Scientist: Which surface of the bacterial PhnA protein does this 75-residue minibinder cover?

The target sequence is: MNEKEIFARANNKCELCESEENLTVYEVYKSDDNDGYALLCDKCLSQIESQNYDENHFNCLNNAMWSEVPTVKILSYKIWKALGRSDMTDMMYLTDEEMAVANKTEEVVKDANGNILKAGDSVSVIKDLEVKGAGKTIKRGTVVKNIRMCDVDGHVSCKVDGIGQVYLKTEFLKKI

The starting binder is: SPLSAAVREFFAKHIPAFLEYALERLREDQSEARLLEVVREFLEQNGFERFSEEDKAQLIEVLMQALRRYYERNR

Modelled complex:
Amino acid sequence: MNEKEIFARANNKCELCESEENLTVYEVYKSDDNDGYALLCDKCLSQIESQNYDENHFNCLNNAMWSEVPTVKILSYKIWKALGRSDMTDMMYLTDEEMAVANKTEEVVKDANGNILKAGDSVSVIKDLEVKGAGKTIKRGTVVKNIRMCDVDGHVSCKVDGIGQVYLKTEFLKKI
Amino acid sequence: SPLSAAVREFFAKHIPAFLEYALERLREDQSEARLLEVVREFLEQNGFERFSEEDKAQLIEVLMQALRRYYERNR
Repeated sequence: MNEKEIFARANNKCELCESEENLTVYEVYKSDDNDGYALLCDKCLSQIESQNYDENHFNCLNNAMWSEVPTVKILSYKIWKALGRSDMTDMMYLTDEEMAVANKTEEVVKDANGNILKAGDSVSVIKDLEVKGAGKTIKRGTVVKNIRMCDVDGHVSCKVDGIGQVYLKTEFLKKI
Repeated sequence: SPLSAAVREFFAKHIPAFLEYALERLREDQSEARLLEVVREFLEQNGFERFSEEDKAQLIEVLMQALRRYYERNR
């Protein structure tokens, strides 16, 4: 699916809370068919990425959980599960394939000391790192705030001042 | 099979009320017959007769399975 098709499917609204503001196409899960995307507003997206869910905000899932769009249904299930709402997940009908996707844990990534890294964490770089293609070096001791999870194994997505957005190996990072 | 639009709309509107209603009435008896009795009572209070026969079956099936999963997990 392309971006235009996703916006049309969503009727130009957040597919969880129906907000019309600041919509982003978000990858819920990896799919060879490129159908793992949902259209989300800032508020939903920031909470999903940080895994810090406001239960009052996510009352919107009372509607979204019944979506006929598999990706929206899977995302609703994951959020209800994260909130400990087994009463809600008990009501949902997912196919075996959808359930497998919904229950697939994100790969756990650990810093150099074995501490688990999550979106929103701050880290420091434990040695000088060369950025391929940019000809620049991230110096030991550089602090990166608000890291993001990414689809590259053993890496996190980092915005580094003076360099931009880069993927860094977590073995060279220390959670602060 | 997929839930009809009418059934999805019903659940979006009524699920929180159903859970509260059912759990209060099932404190002492969680037999299959009692589950069905409570499910049917709730549905009938909320416009059950207006649904097609296929939708009626879906409404009962989903709510019955939800209660079975709840009591299997929570005792």

Colleague: It covers a largely helical patch, where the target's hydrophobic W66, M88 and M91 lie among the polar N63, E68, S86, D87 and D90. The binder meets it mainly with helices 1 and 3. All structures and binding outcomes here are predicted, not measured.

Scientist: Take the start as our working design. Does E61L favour binding or disfavour it?

Colleague: Disfavours it, by prediction. The binder's E61, on helix 3, has no steady target contact, and the leucine variant has no reliable placement on the target. The contacts don't explain this loss.

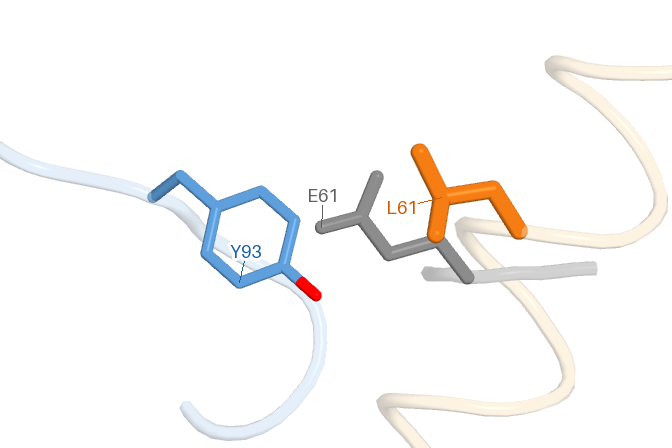
E61L, with the old side chain in gray, the new one in orange and target Y93 in blue. Each close-up shows one of several predicted models, with close polar atoms joined by dashes; some don't hold up in repeat predictions, and the text doesn't count them.

Scientist: If we swap in A66I, does the binder hold on any differently?

Colleague: Yes, it is expected to lose some hold. The binder's A66, on helix 3, rests against target M91, while with isoleucine the docking becomes uncertain. There may be too little room for a branched side chain.

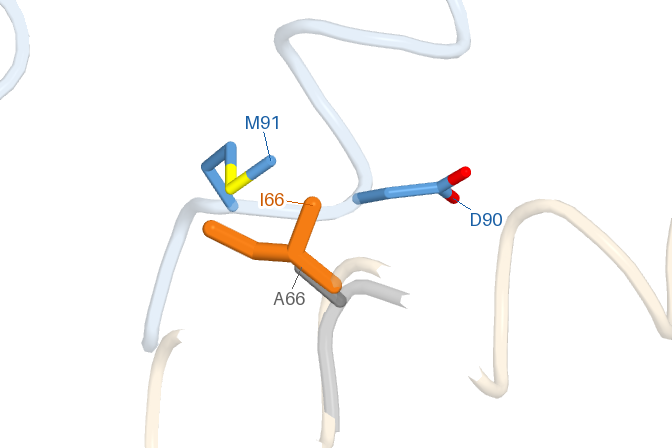
A66I laid onto the earlier design's pose, beside target D90 and M91.

Scientist: Could V62I weaken the interaction?

Colleague: Unlikely; predicted binding stays similar. At this helix 3 position, valine and isoleucine both only graze target M91, so the extra carbon seems to add little. The working design keeps valine.

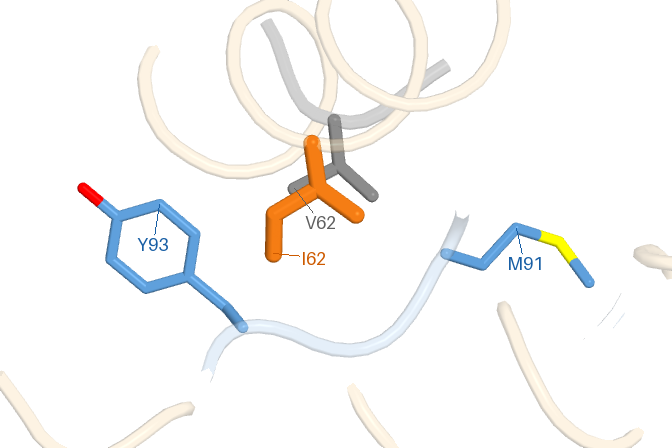
V62I with target M91 and Y93.

Scientist: Is the A12H variant a stronger binder?

Colleague: No, it is modelled as weaker. The binder's A12, on helix 1, sits against target N63, and histidine leaves the complex poorly defined. A ring may crowd a spot that suits a methyl group.

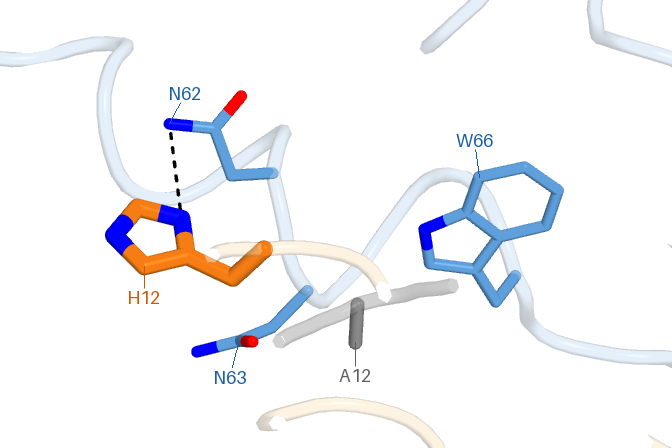
A12H with target N62, N63 and W66.

Scientist: Would you class binding after R69F as increased, decreased or unchanged?

Colleague: Decreased, in the prediction. From helix 3, the binder's R69 lies against target D90 and hydrogen-bonds to its backbone. The variant cannot be placed with confidence, plausibly because phenylalanine offers neither that bond nor a positive charge beside the aspartate.

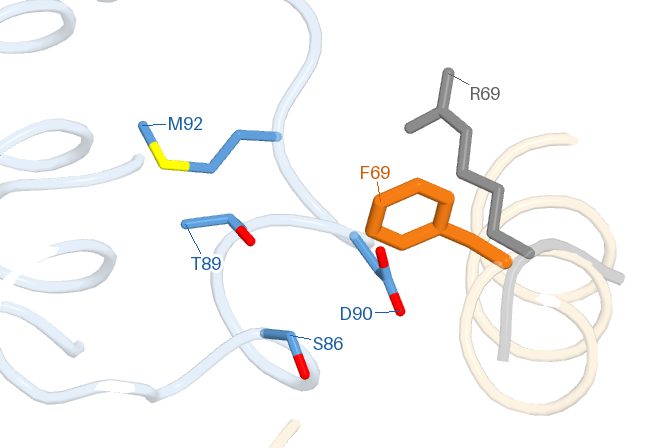
R69F overlaid on the earlier design's pose, with target S86, T89, D90 and M92.

Scientist: Does L3G help binding or hinder it?

Colleague: It is predicted to hinder it. L3, in the binder's opening loop, touches target W66, and the variant has no clear binding arrangement. Glycine removes a hydrophobic side chain from beside the tryptophan and may also loosen the loop.

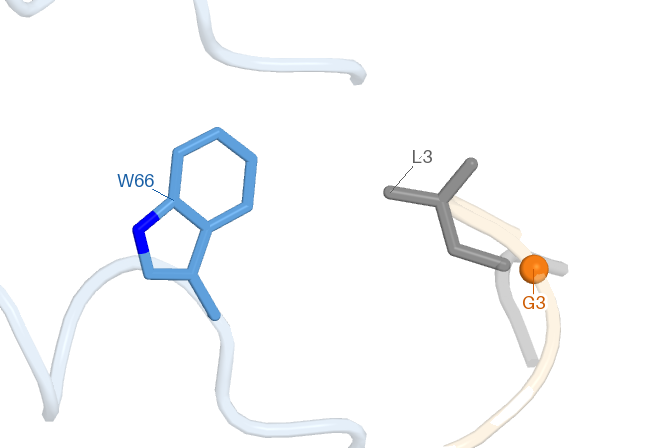
L3G laid onto the earlier design's pose, with target W66.

Scientist: With R69W swapped in, does the binder's grip differ?

Colleague: Yes, the modelled grip is weaker. Arginine's bond to the target's D90 backbone gives way to an uncertain interface. Tryptophan can donate a hydrogen bond, but like phenylalanine it is bulky and uncharged, which suggests that flexible reach or charge matters here.

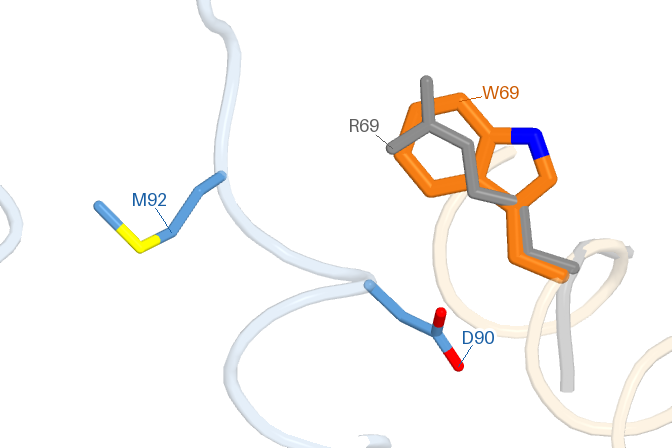
R69W overlaid on the earlier design's pose, with target D90 and M92.

Scientist: Could I15F weaken the interaction?

Colleague: Yes, the prediction is that it does. The binder's I15, on helix 1, nestles among target W66, M88 and M91. Phenylalanine is also hydrophobic, yet no dependable fit emerges, so its ring may be too large or awkwardly shaped for this hollow.

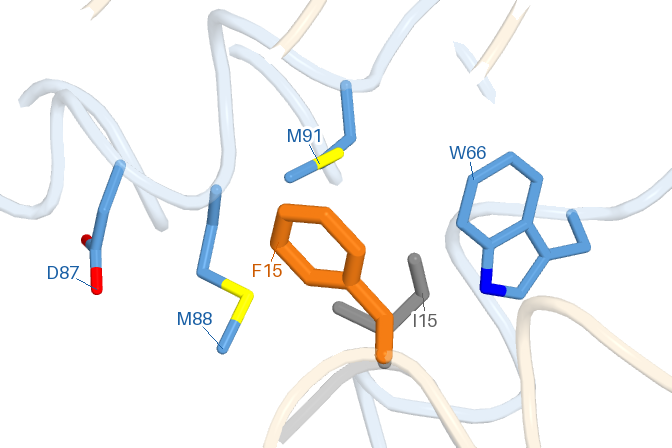
I15F laid onto the earlier design's pose, with target W66, D87, M88 and M91.

Scientist: Is the F11V variant a stronger binder?

Colleague: No, it is predicted to be far weaker. The binder's F11, on helix 1, presses against target W66, and with valine the binder's position is unresolved. Valine is probably too short to cover the tryptophan, and its branching suits a helix less well.

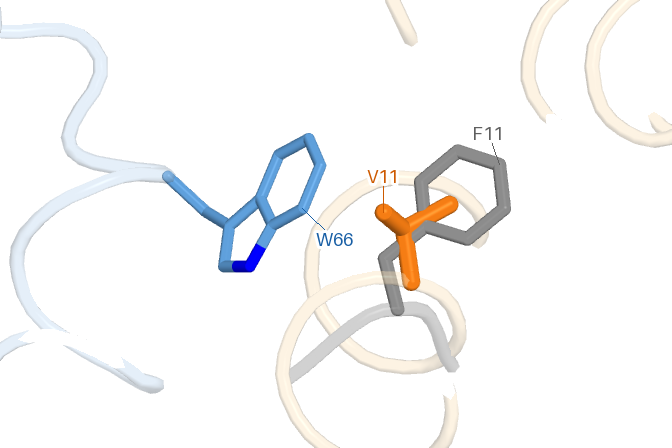
F11V overlaid on the earlier design's pose, with target W66.

Scientist: Classify binding after A66E: increased, decreased or unchanged?

Colleague: Greatly decreased, as computed. Alanine fits against target M91, whereas glutamate yields no trustworthy complex. It likely pushes a charge against the methionine, near the target's acidic D87 and D90. Together with A66I, this argues for a small, nonpolar residue.

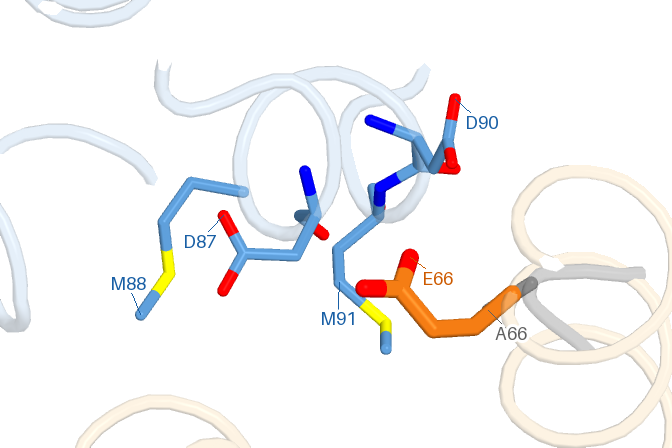
A66E laid onto the earlier design's pose, with target D87, M88, D90 and M91.

Scientist: Does Y70H favour binding or disfavour it?

Colleague: Neither, it seems from the prediction. Either ring at this helix 3 position only brushes target D90, so little appears to be at stake. The working design is still the starting sequence.

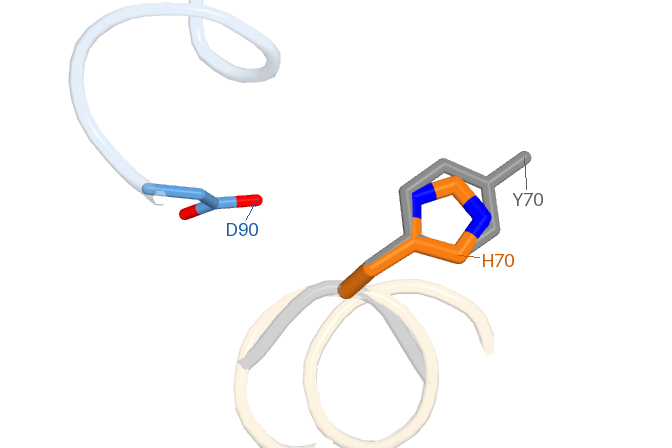
Y70H with target D90, the old binder laid onto the new pose.

Scientist: If we swap in I15H, does the binder hold on any differently?

Colleague: Yes, it is predicted to hold on far better. Histidine keeps isoleucine's contacts with target W66, M88 and M91, extends them to N62 and M65, and hydrogen-bonds to N62 and W66. Elsewhere, the binder's L19 loses touch with target M91.

Scientist: Why would this ring fare differently from phenylalanine?

Colleague: It is smaller, and its nitrogens can donate or accept hydrogen bonds. It probably fills the hollow while satisfying polar groups that neither isoleucine nor phenylalanine can pair with. I15H joins the working design.

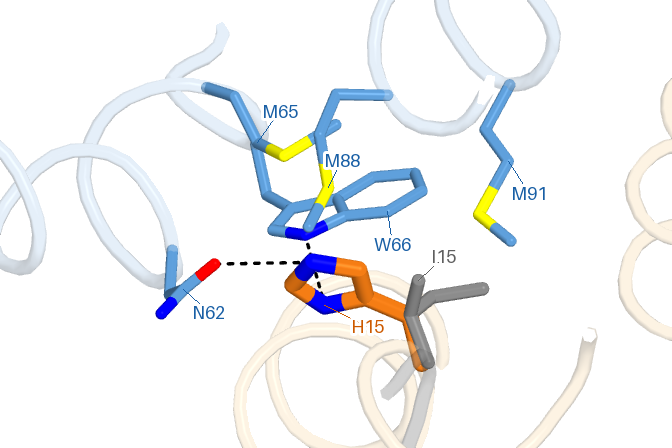
I15H with target N62, M65, W66, M88 and M91.

Scientist: Could adding F11M weaken the interaction?

Colleague: Unlikely; it is expected to strengthen it. Both side chains lie against target W66, so the contacts alone don't explain the gain. Methionine may keep the reach that valine lacks while moulding to the tryptophan more easily than a rigid ring. The working design now carries F11M/I15H.

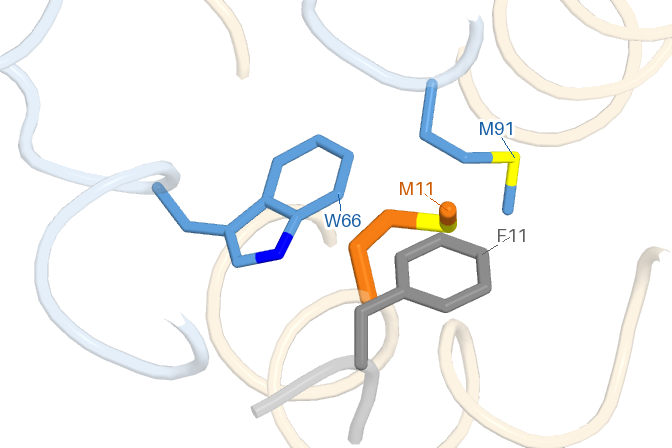
F11M with target W66 and M91.

Scientist: Is the R69V variant of that design a stronger binder?

Colleague: No, it is computed to be much weaker. In the working design, R69 leans on target D90 and hydrogen-bonds to the backbones of both D90 and M92. Valine's side chain can make neither bond, and the variant finds no convincing seat. Since the aromatic replacements also lose ground, arginine's long, charged side chain seems to be what counts.

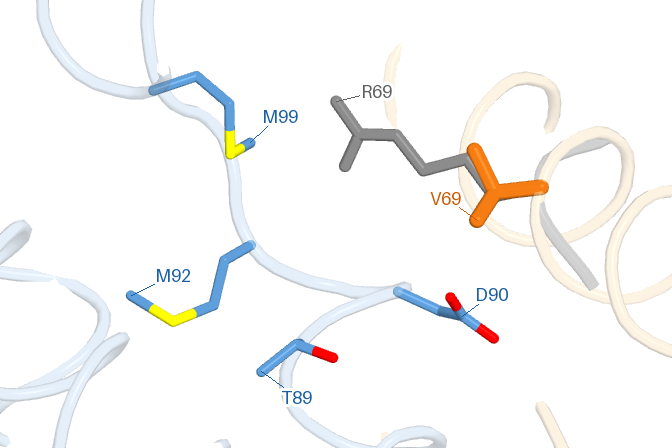
R69V overlaid on the earlier design's pose, with target T89, D90, M92 and M99.

Scientist: Is binding increased, decreased or unchanged by V62T?

Colleague: Decreased, according to the prediction. In the working design, the binder's V62 now sits against target W66 and Y93. Threonine keeps W66 but loses Y93, and the binder's E61 also loses its hydrogen bond and packing with that tyrosine. The binder's H15 regains a contact with target M88 that the working design lacks, but apparently this does not compensate. Since threonine resembles valine in shape and isoleucine is tolerated in the starting design, polarity is the likely cost. Valine stays.

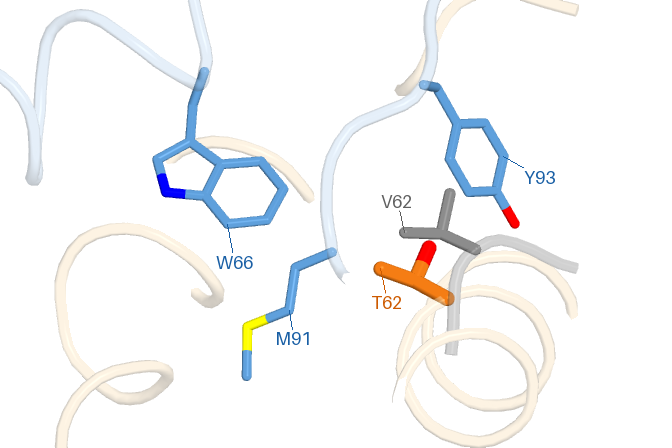
V62T with target W66, M91 and Y93.

Scientist: Which design comes out best overall?

Colleague: The F11M/I15H variant, which has a confidently modelled interface and is predicted to bind far better than the start.

Its sequence is: SPLSAAVREFMAKHHPAFLEYALERLREDQSEARLLEVVREFLEQNGFERFSEEDKAQLIEVLMQALRRYYERNR

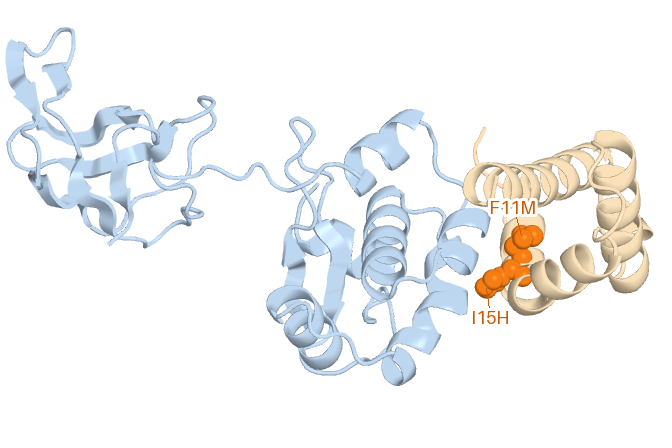
The whole final complex, with the target in pale blue, the binder in pale orange and the F11M/I15H side chains as orange spheres.

Scientist: So what does this target want from a binder?

Colleague: The predictions favour surrounding target W66, here with the binder's L3, R8, M11, A12, H15 and V62. Position 15 does best with histidine, which combines packing with hydrogen bonds to target N62 and W66. Position 11 prefers a long, flexible hydrophobic side chain, and positions 3 and 62 suit aliphatic ones that also reach target Y93. Alanine is favoured at binder positions 12 and 66, the latter joining H15 and F18 against target M91.

Around that core, the modelled interface is polar. The binder's R69 bonds to the target backbone at D90 and M92, and every replacement tried there fares worse. Binder R8 and R73 form salt bridges with target E68 and D90 respectively, and binder Q65 bonds to the target's M92 backbone, though no variant tests these three. Binder E61 hydrogen-bonds to target Y93 and is favoured over leucine.

On the binder, the predictions argue against bulk at 12 or 66, phenylalanine at 15, glycine at 3 and threonine at 62. The largest predicted losses come from an acid at 66 and from shortening 11 or 69 to valine.